Client: The target is a DUF5615 domain-containing protein from Halobacteriales, possibly just one domain of it: MRIIVDENVSDAVVNAVRAAGHELELVRDAYGTGTDDTEIESRAGEDARAVLTHDDDFLGLDAPHAPVLFMPDDSPSVARVASAINRMEDNGIDLTDGEFFVPDGWA

The starting binder is a nanobody, numbered sequentially along its chain: QVQLVESGGGLVQAGDSLRLSCAASGRDLSNYEMGWFRQAPGKERERVASISGDGGSTDYADSVKGRFTISRDNAKRTLYLQMNTLKPEDTAVYYCAAIDDYYKLYWGQGTQVTVSS

Backbone model:
Amino acid sequence: MRIIVDENVSDAVVNAVRAAGHELELVRDAYGTGTDDTEIESRAGEDARAVLTHDDDFLGLDAPHAPVLFMPDDSPSVARVASAINRMEDNGIDLTDGEFFVPDGWA
Amino acid sequence: QVQLVESGGGLVQAGDSLRLSCAASGRDLSNYEMGWFRQAPGKERERVASISGDGGSTDYADSVKGRFTISRDNAKRTLYLQMNTLKPEDTAVYYCAAIDDYYKLYWGQGTQVTVSS
Repeated sequence: MRIIVDENVSDAVVNAVRAAGHELELVRDAYGTGTDDTEIESRAGEDARAVLTHDDDFLGLDAPHAPVLFMPDDSPSVARVASAINRMEDNGIDLTDGEFFVPDGWA
Repeated sequence: QVQLVESGGGLVQAGDSLRLSCAASGRDLSNYEMGWFRQAPGKERERVASISGDGGSTDYADSVKGRFTISRDNAKRTLYLQMNTLKPEDTAVYYCAAIDDYYKLYWGQGTQVTVSS
């Protein structure tokens, strides 16, 4: 999966998801430091990338929008985040205009 | 193809109670986590309450804890939000939501709740 990672996501999550075989790039490296949420979402959609974030400003967007991988827990199990993303990809889940609560839904 | 339809919104006075319902159609929802979100004018959509598929686990935003109660009746495919001691700050569009086995969030269209002082 190709993923843009919001600046608030820990290096541990980034490293685990990247080690699981996903293409991750940080917002600061791809788009520049201080890129706002609207621009992040727009550019990710143009690049066919999902947005990995803790920021609930990405919820409730009008279609079309880039897929959003939202992490409600600020300190999630990094292995479970990577496993959830792998499970979605392995099952061919359609990400189009989706919002996904990883790794455990609301709990 | 989960479809969620909210009802029970309206105009009430501060201190009143109101019960929201969310009718779910399509699939058996007993495995789906469900919840209520709200969005006030000019604000972000915020989580209000959530409930596990079997109804055994609930969670609430601090701003509503003790005043709101989430429940579900899986036989009727219905989610409820009992809102007691309503305040003007509770004025918002209330959205029903469900999360499937692959983490995907589904939204209802919303129902307006307006609390006047």

Where does it sit?

Consultant: Mainly along the target's strand from E99 to V102 and the following loop out to W106. The site also takes in helix residues R87, M88 and N91, nearby I93, and the acidic pair D56 and D57. The nanobody meets it with CDR3 and several residues from the framework and other CDRs. All structures and binding outcomes here are computed, and none is measured.

Client: Calling the best design so far the parent, does G35→W in CDR1 give better affinity than the parent has?

Consultant: Yes, better predicted affinity, so this mutant becomes the parent. Glycine only grazes the target's W106, whereas tryptophan rests against target F101 and G105. Binder R47 also gains a salt bridge to target D56, though binder E33 loses a hydrogen bond. Filling empty space with a large ring probably helps.

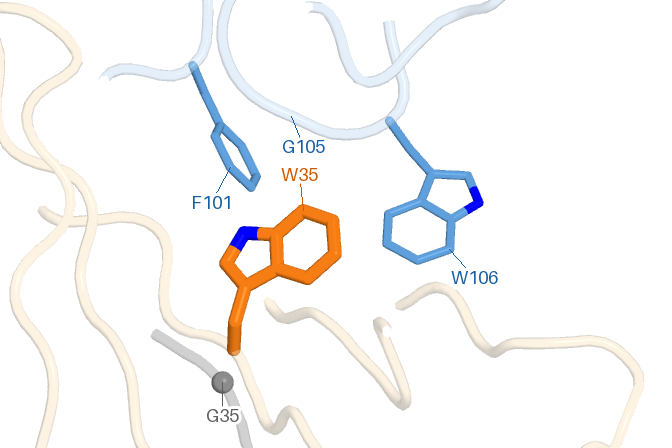
G35→W near target F101, G105 and W106, with the old side chain gray, the new one orange and target residues blue. Each close-up shows one of several predicted models, with close polar atoms joined by dashes; the description keeps to bonds found in a majority of the models.

Client: Does Y103→V in CDR3 leave affinity intact?

Consultant: No, predicted affinity drops sharply. The tyrosine lies against target A84, R87, M88 and D104, while its backbone hydrogen-bonds to target F101. With valine, no reliable binding pose emerges. This parent may depend on the ring's reach toward the helix.

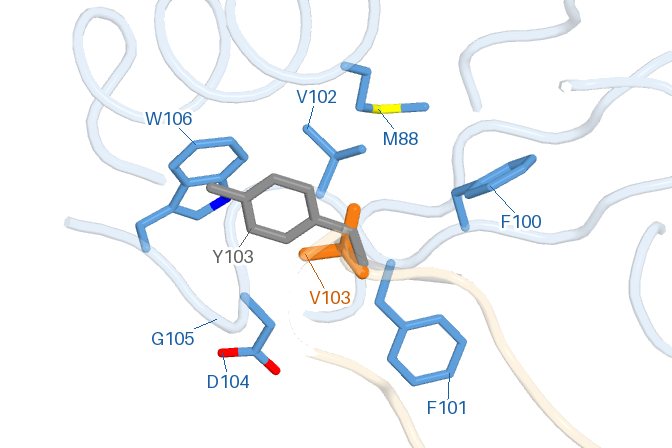
Y103→V with target M88 and F100 through W106.

Client: Does Y102→A, next door, show enhanced affinity?

Consultant: No, it is predicted to be greatly diminished. Binder Y102 nestles against target R87, N91 and I93 and hydrogen-bonds to N91. The alanine mutant has no dependable pose, plausibly because a methyl group replaces neither the broad ring nor the hydroxyl.

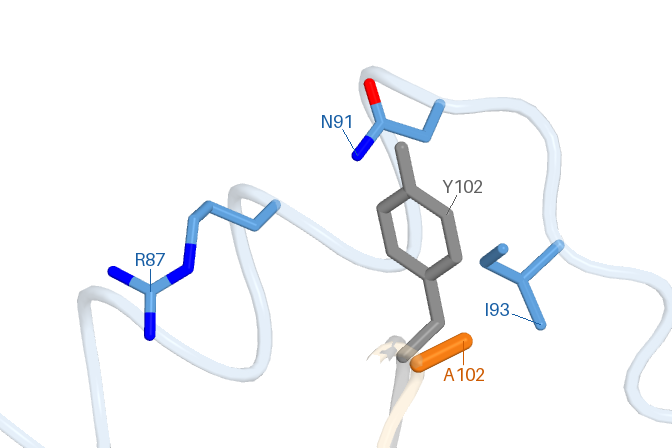
Y102→A with target R87, N91 and I93.

Client: M34→Y in CDR1: good idea or bad idea?

Consultant: Neither, really. Predicted binding holds steady and we keep the parent. Neither methionine nor tyrosine makes lasting contact with the target here, which may be why the swap matters so little.

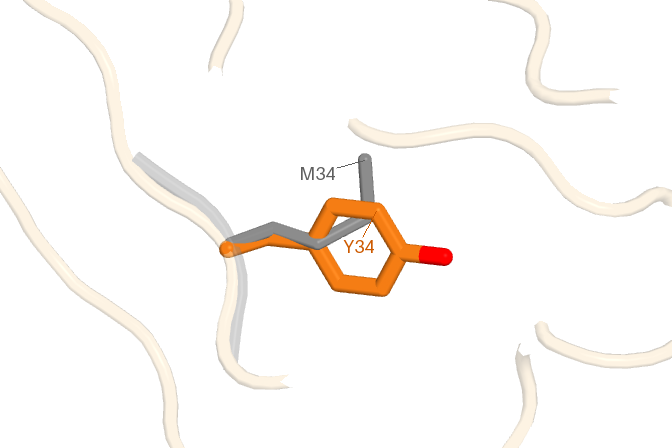
M34→Y, with no target residue close enough to draw.

Client: Does W35→Y + D101→E + K104→T give better affinity?

Consultant: No, far poorer predicted affinity. In the parent, binder W35 touches target F101 and G105, binder D101 hydrogen-bonds through its backbone to target R87, and binder K104 leans on target F100. The mutant cannot be placed with confidence, and I can't single out one mutation as the cause.

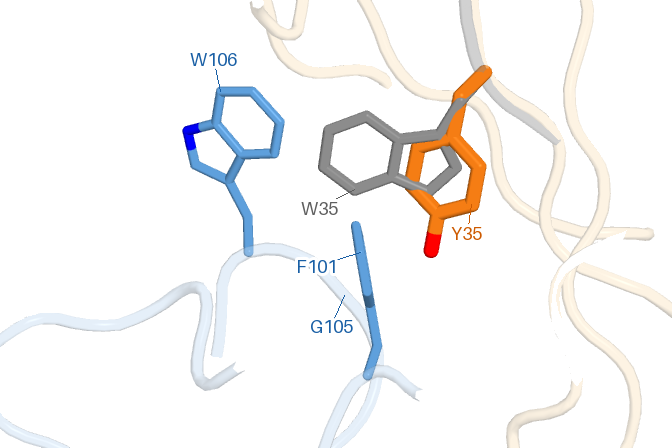
W35→Y with target F101, G105 and W106, the mutant laid onto the parent's pose.

Client: Does I99→L + Y103→L + L105→W leave affinity intact?

Consultant: No, predicted affinity falls steeply, with no convincing pose. All three sit in CDR3 along the target's strand: binder I99 and L105 both touch target F101, and the backbones of binder Y103 and L105 pair with target F101 and E99. The side chains stay hydrophobic, so shape may be the problem, but their separate effects are unknown.

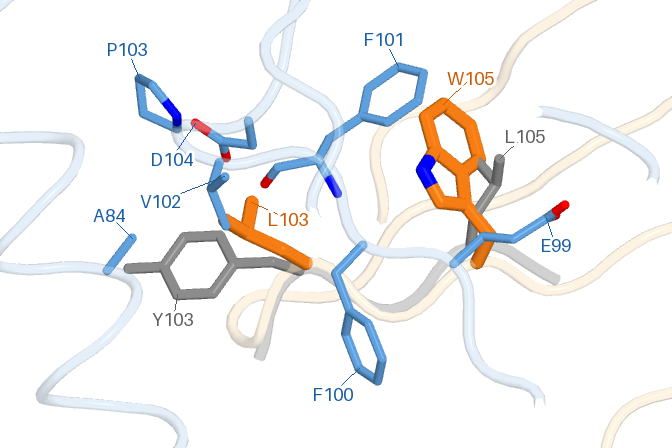
Y103→L + L105→W with target A84 and E99 through D104, the mutant laid onto the parent's pose.

Client: Does Y102→R show enhanced affinity?

Consultant: No, it is much diminished in the predictions, and the pose becomes uncertain. Arginine is long enough to reach the patch tyrosine covers, but it would bring positive charge beside target R87 and probably fit poorly against hydrophobic I93.

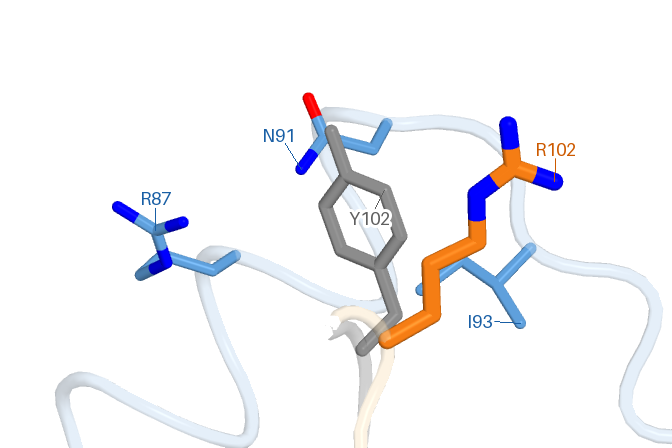
Y102→R with target R87, N91 and I93.

Client: And Y102→Q, good idea or bad?

Consultant: Bad idea; predicted binding drops a long way, again without a trustworthy pose. Glutamine is uncharged and could in principle hydrogen-bond to target N91. Taken with alanine and arginine, this suggests the patch needs tyrosine's flat aromatic surface.

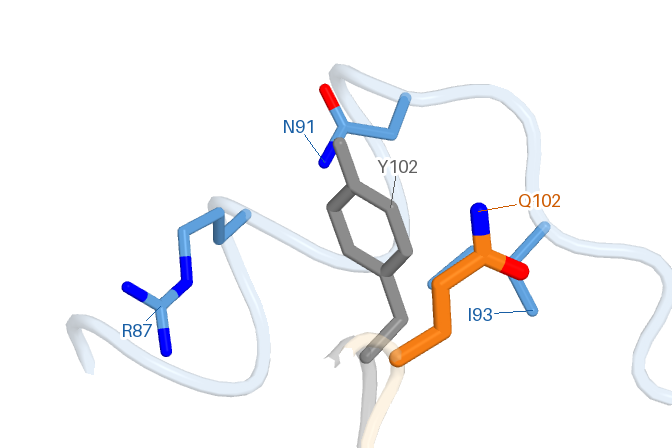
Y102→Q with target R87, N91 and I93.

Client: Does L105→A in CDR3 give better affinity?

Consultant: Yes, better predicted affinity, and this is the new parent. Alanine keeps leucine's backbone hydrogen bond to target E99 and still touches target E99 and F101. Elsewhere, binder W35 reaches target P72, binder R47 hydrogen-bonds to the backbone of target H54, and binder Y103 touches target V102, while binder R45 leaves target G60. The smaller side chain may let the surfaces settle together.

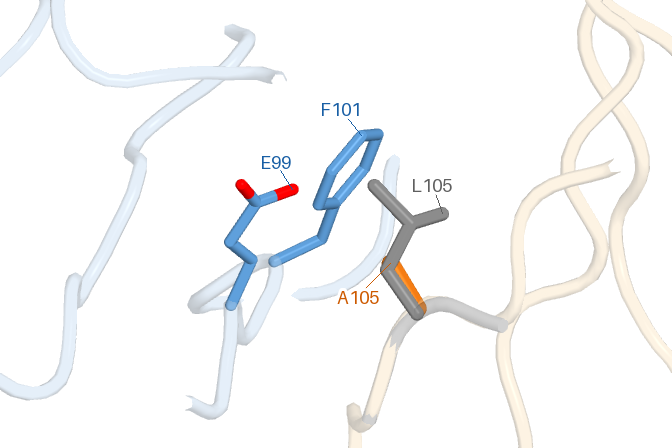
L105→A with target E99 and F101.

Client: On this parent, does Y103→V leave affinity intact?

Consultant: No, predicted affinity drops heavily. Valine keeps the backbone bond to target F101 and touches target M88, F100 and D104, but gives up tyrosine's contacts with A84, R87 and V102. Binder Y102 also loses its packing on target R87 and its hydrogen bond to N91, so here Y103 seems to support its neighbor.

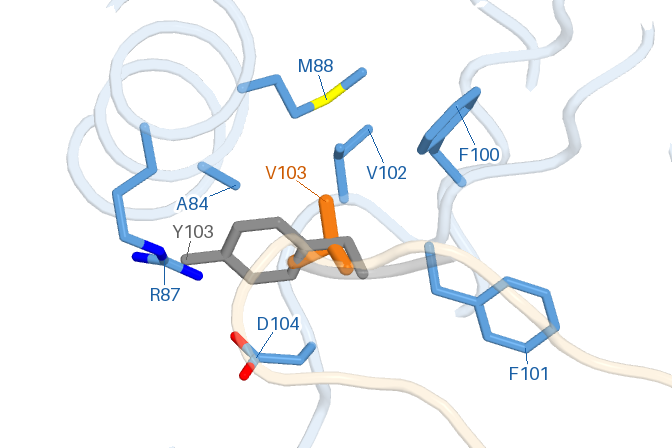
Y103→V with target A84, R87, M88, F100, F101, V102 and D104.

Client: Does E33→N in CDR1 show enhanced affinity?

Consultant: No, predicted affinity is comparable, so the parent stays. Asparagine replaces a like-charge approach to target D104 with a hydrogen bond, and binder W35 gains contacts too. But glutamate's bond to the backbone of target G105 goes, and binder positions 33, 52 and 57 all lose touch with target W106. Gains and losses appear to cancel.

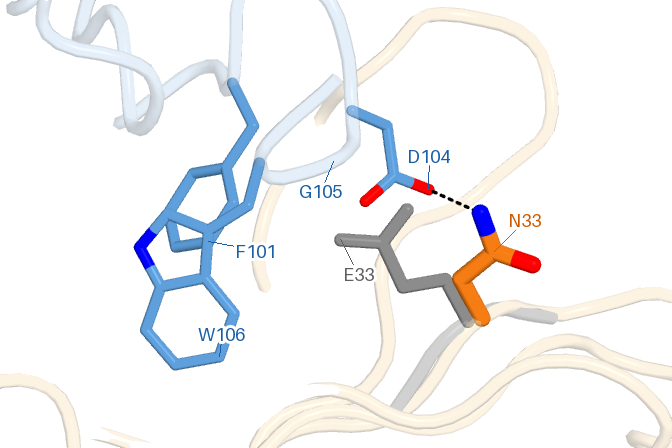
E33→N with target F101, D104, G105 and W106.

Client: M34→Y + W35→A + Y103→V: good idea or bad idea?

Consultant: Good idea; predicted affinity rises greatly, and all three carry forward. The pose shifts. Binder position 35 trades target P72 and F101 for W106, which binder F37 now also touches and Y34 just brushes. Binder V103 leaves the helix, keeps its backbone bond to target F101, and lies against target F101, V102, D104 and G105. Binder E33 moves away from the like charge of target D104, though binder E44 approaches target D56.

Client: Why would valine behave differently now?

Consultant: Its surroundings differ. Removing the bulky binder W35 may make room for the target's W106, allowing a pose that suits valine. That is an inference, and no single mutation can take the credit.

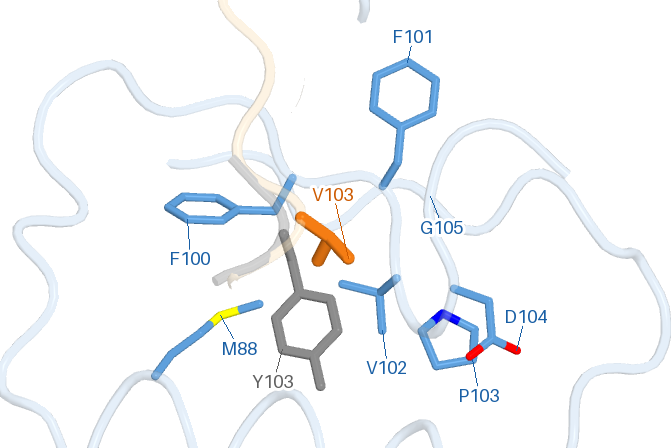
Y103→V with target M88 and F100 through G105.

Client: Does E33→K + Y34→I + Y102→F give better affinity?

Consultant: No, much poorer predicted affinity, with no reliable pose. Binder E33 and Y34 only skim target W106, while Y102 still covers target R87, N91 and I93. Phenylalanine lacks the hydroxyl for bonding to N91, which makes it a suspect, but the charge reversal or the loss of Y34 could also be responsible.

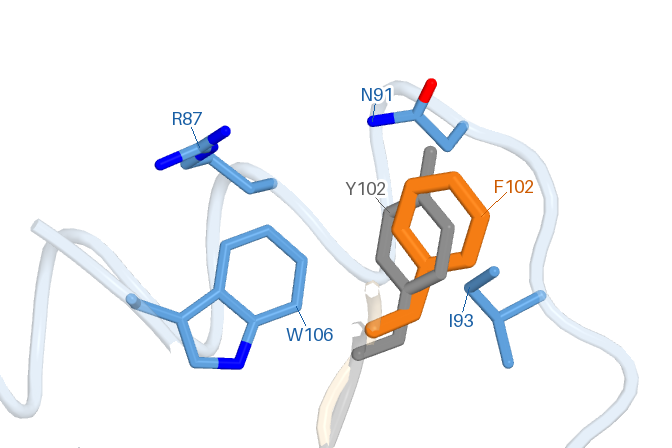
Y102→F with target R87, N91, I93 and W106.

Client: Does going back with A105→L leave affinity intact?

Consultant: No, predicted affinity plunges and the pose is no longer dependable. Alanine now sits against target F101 and W106 while its backbone bonds to E99. Earlier parents accommodate leucine, so the shifted pose probably leaves less room.

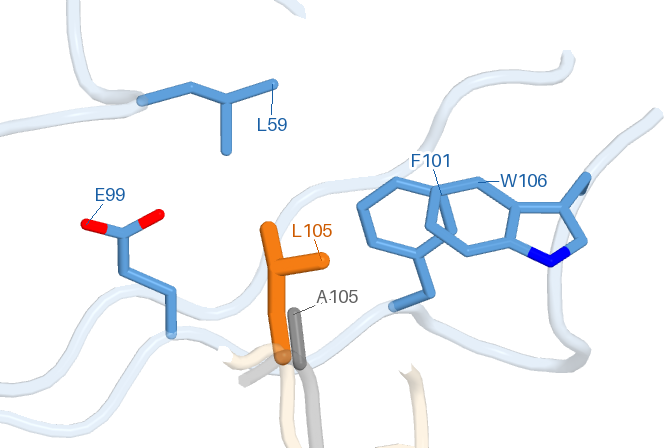
A105→L with target L59, E99, F101 and W106.

Client: Does Y34→T show enhanced affinity?

Consultant: No, predicted affinity is diminished. Both residues make only glancing contact with target W106, and binder V103 loses its contact with target G105. The contacts explain little; a large residue here may help shape the nanobody's binding face.

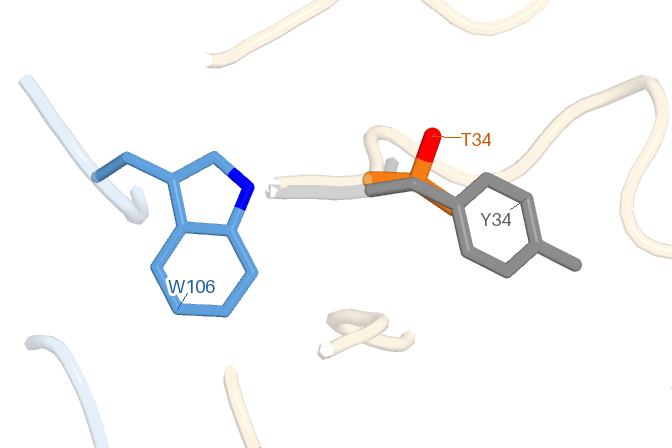
Y34→T with target W106.

Client: D101→E by itself, good idea or bad?

Consultant: Neither; predicted binding is about level and the parent stays. The hydrogen bond to target R87 comes from the binder's backbone, which likely explains why a longer acidic side chain is tolerated. Binder A105 loses contact with target W106 at no evident cost.

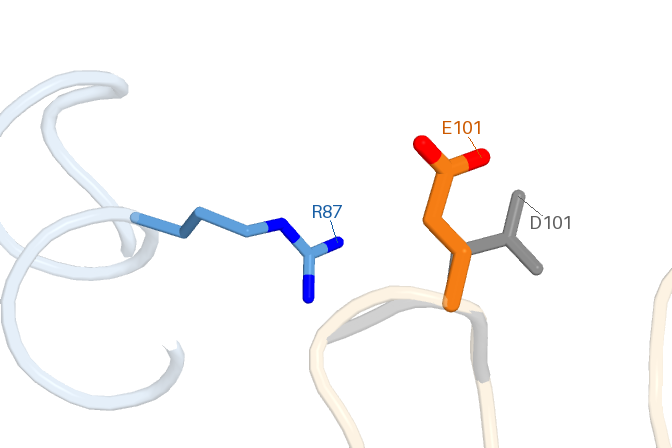
D101→E with target R87.

Client: Does A105→D give better affinity?

Consultant: No, far poorer predicted affinity, and no credible pose. Aspartate would put a charge where alanine meets the rings of target F101 and W106, close to the acidic target E99. Both burial and repulsion would be expected to count against it.

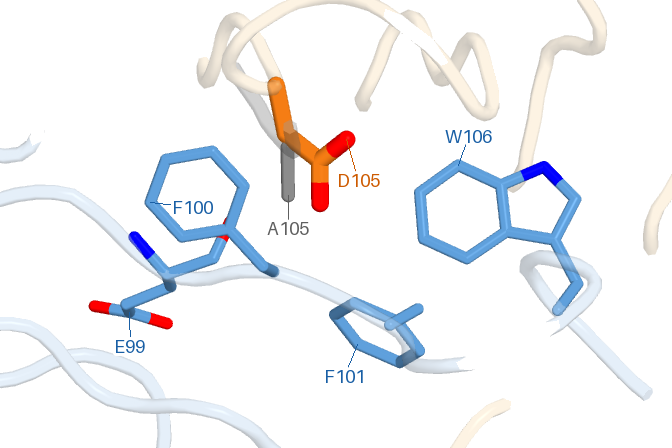
A105→D with target E99, F100, F101 and W106, the mutant laid onto the parent's pose.

Client: So which design comes out best?

Consultant: The one carrying M34→Y + G35→A + Y103→V + L105→A relative to the start. It is predicted to bind far better than the starting nanobody, with a confidently modelled interface: QVQLVESGGGLVQAGDSLRLSCAASGRDLSNYEYAWFRQAPGKERERVASISGDGGSTDYADSVKGRFTISRDNAKRTLYLQMNTLKPEDTAVYYCAAIDDYVKAYWGQGTQVTVSS

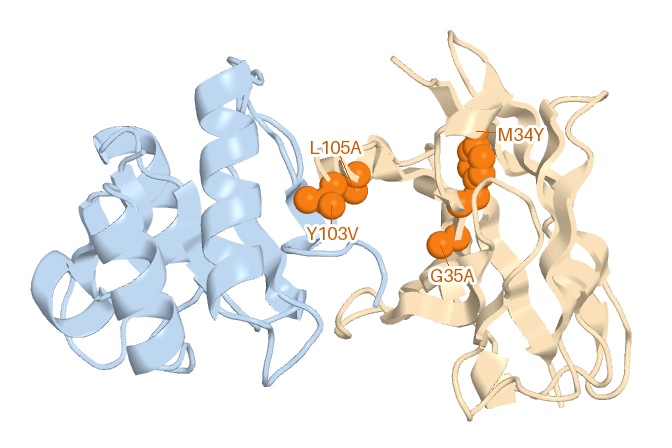
The whole final complex, target pale blue and binder pale orange, with side chains that differ from the start as orange spheres.

Client: What does this target want from a binder?

Consultant: The predictions favor a CDR3 that pairs with the target's strand, the backbones of binder 103 and 105 bonding to target F101 and E99. They favor tyrosine at binder 102, against target R87, N91 and I93, and a largely hydrophobic cradle for target F101 and W106, built from binder A35, F37, A97, I99, A105 and W107.

Binder 105 does best as alanine, and 34 prefers tyrosine to threonine. Choose 35 and 103 together: with tryptophan at 35, position 103 prefers tyrosine, while the best predicted design combines alanine and valine alongside Y34. There is some latitude for glutamate at binder 101 and, on an earlier parent, asparagine at 33. The predictions argue against small or nonaromatic residues at binder 102, against bulk or negative charge at 105 in the final pose, and against assuming a mutation behaves the same once its neighbors change.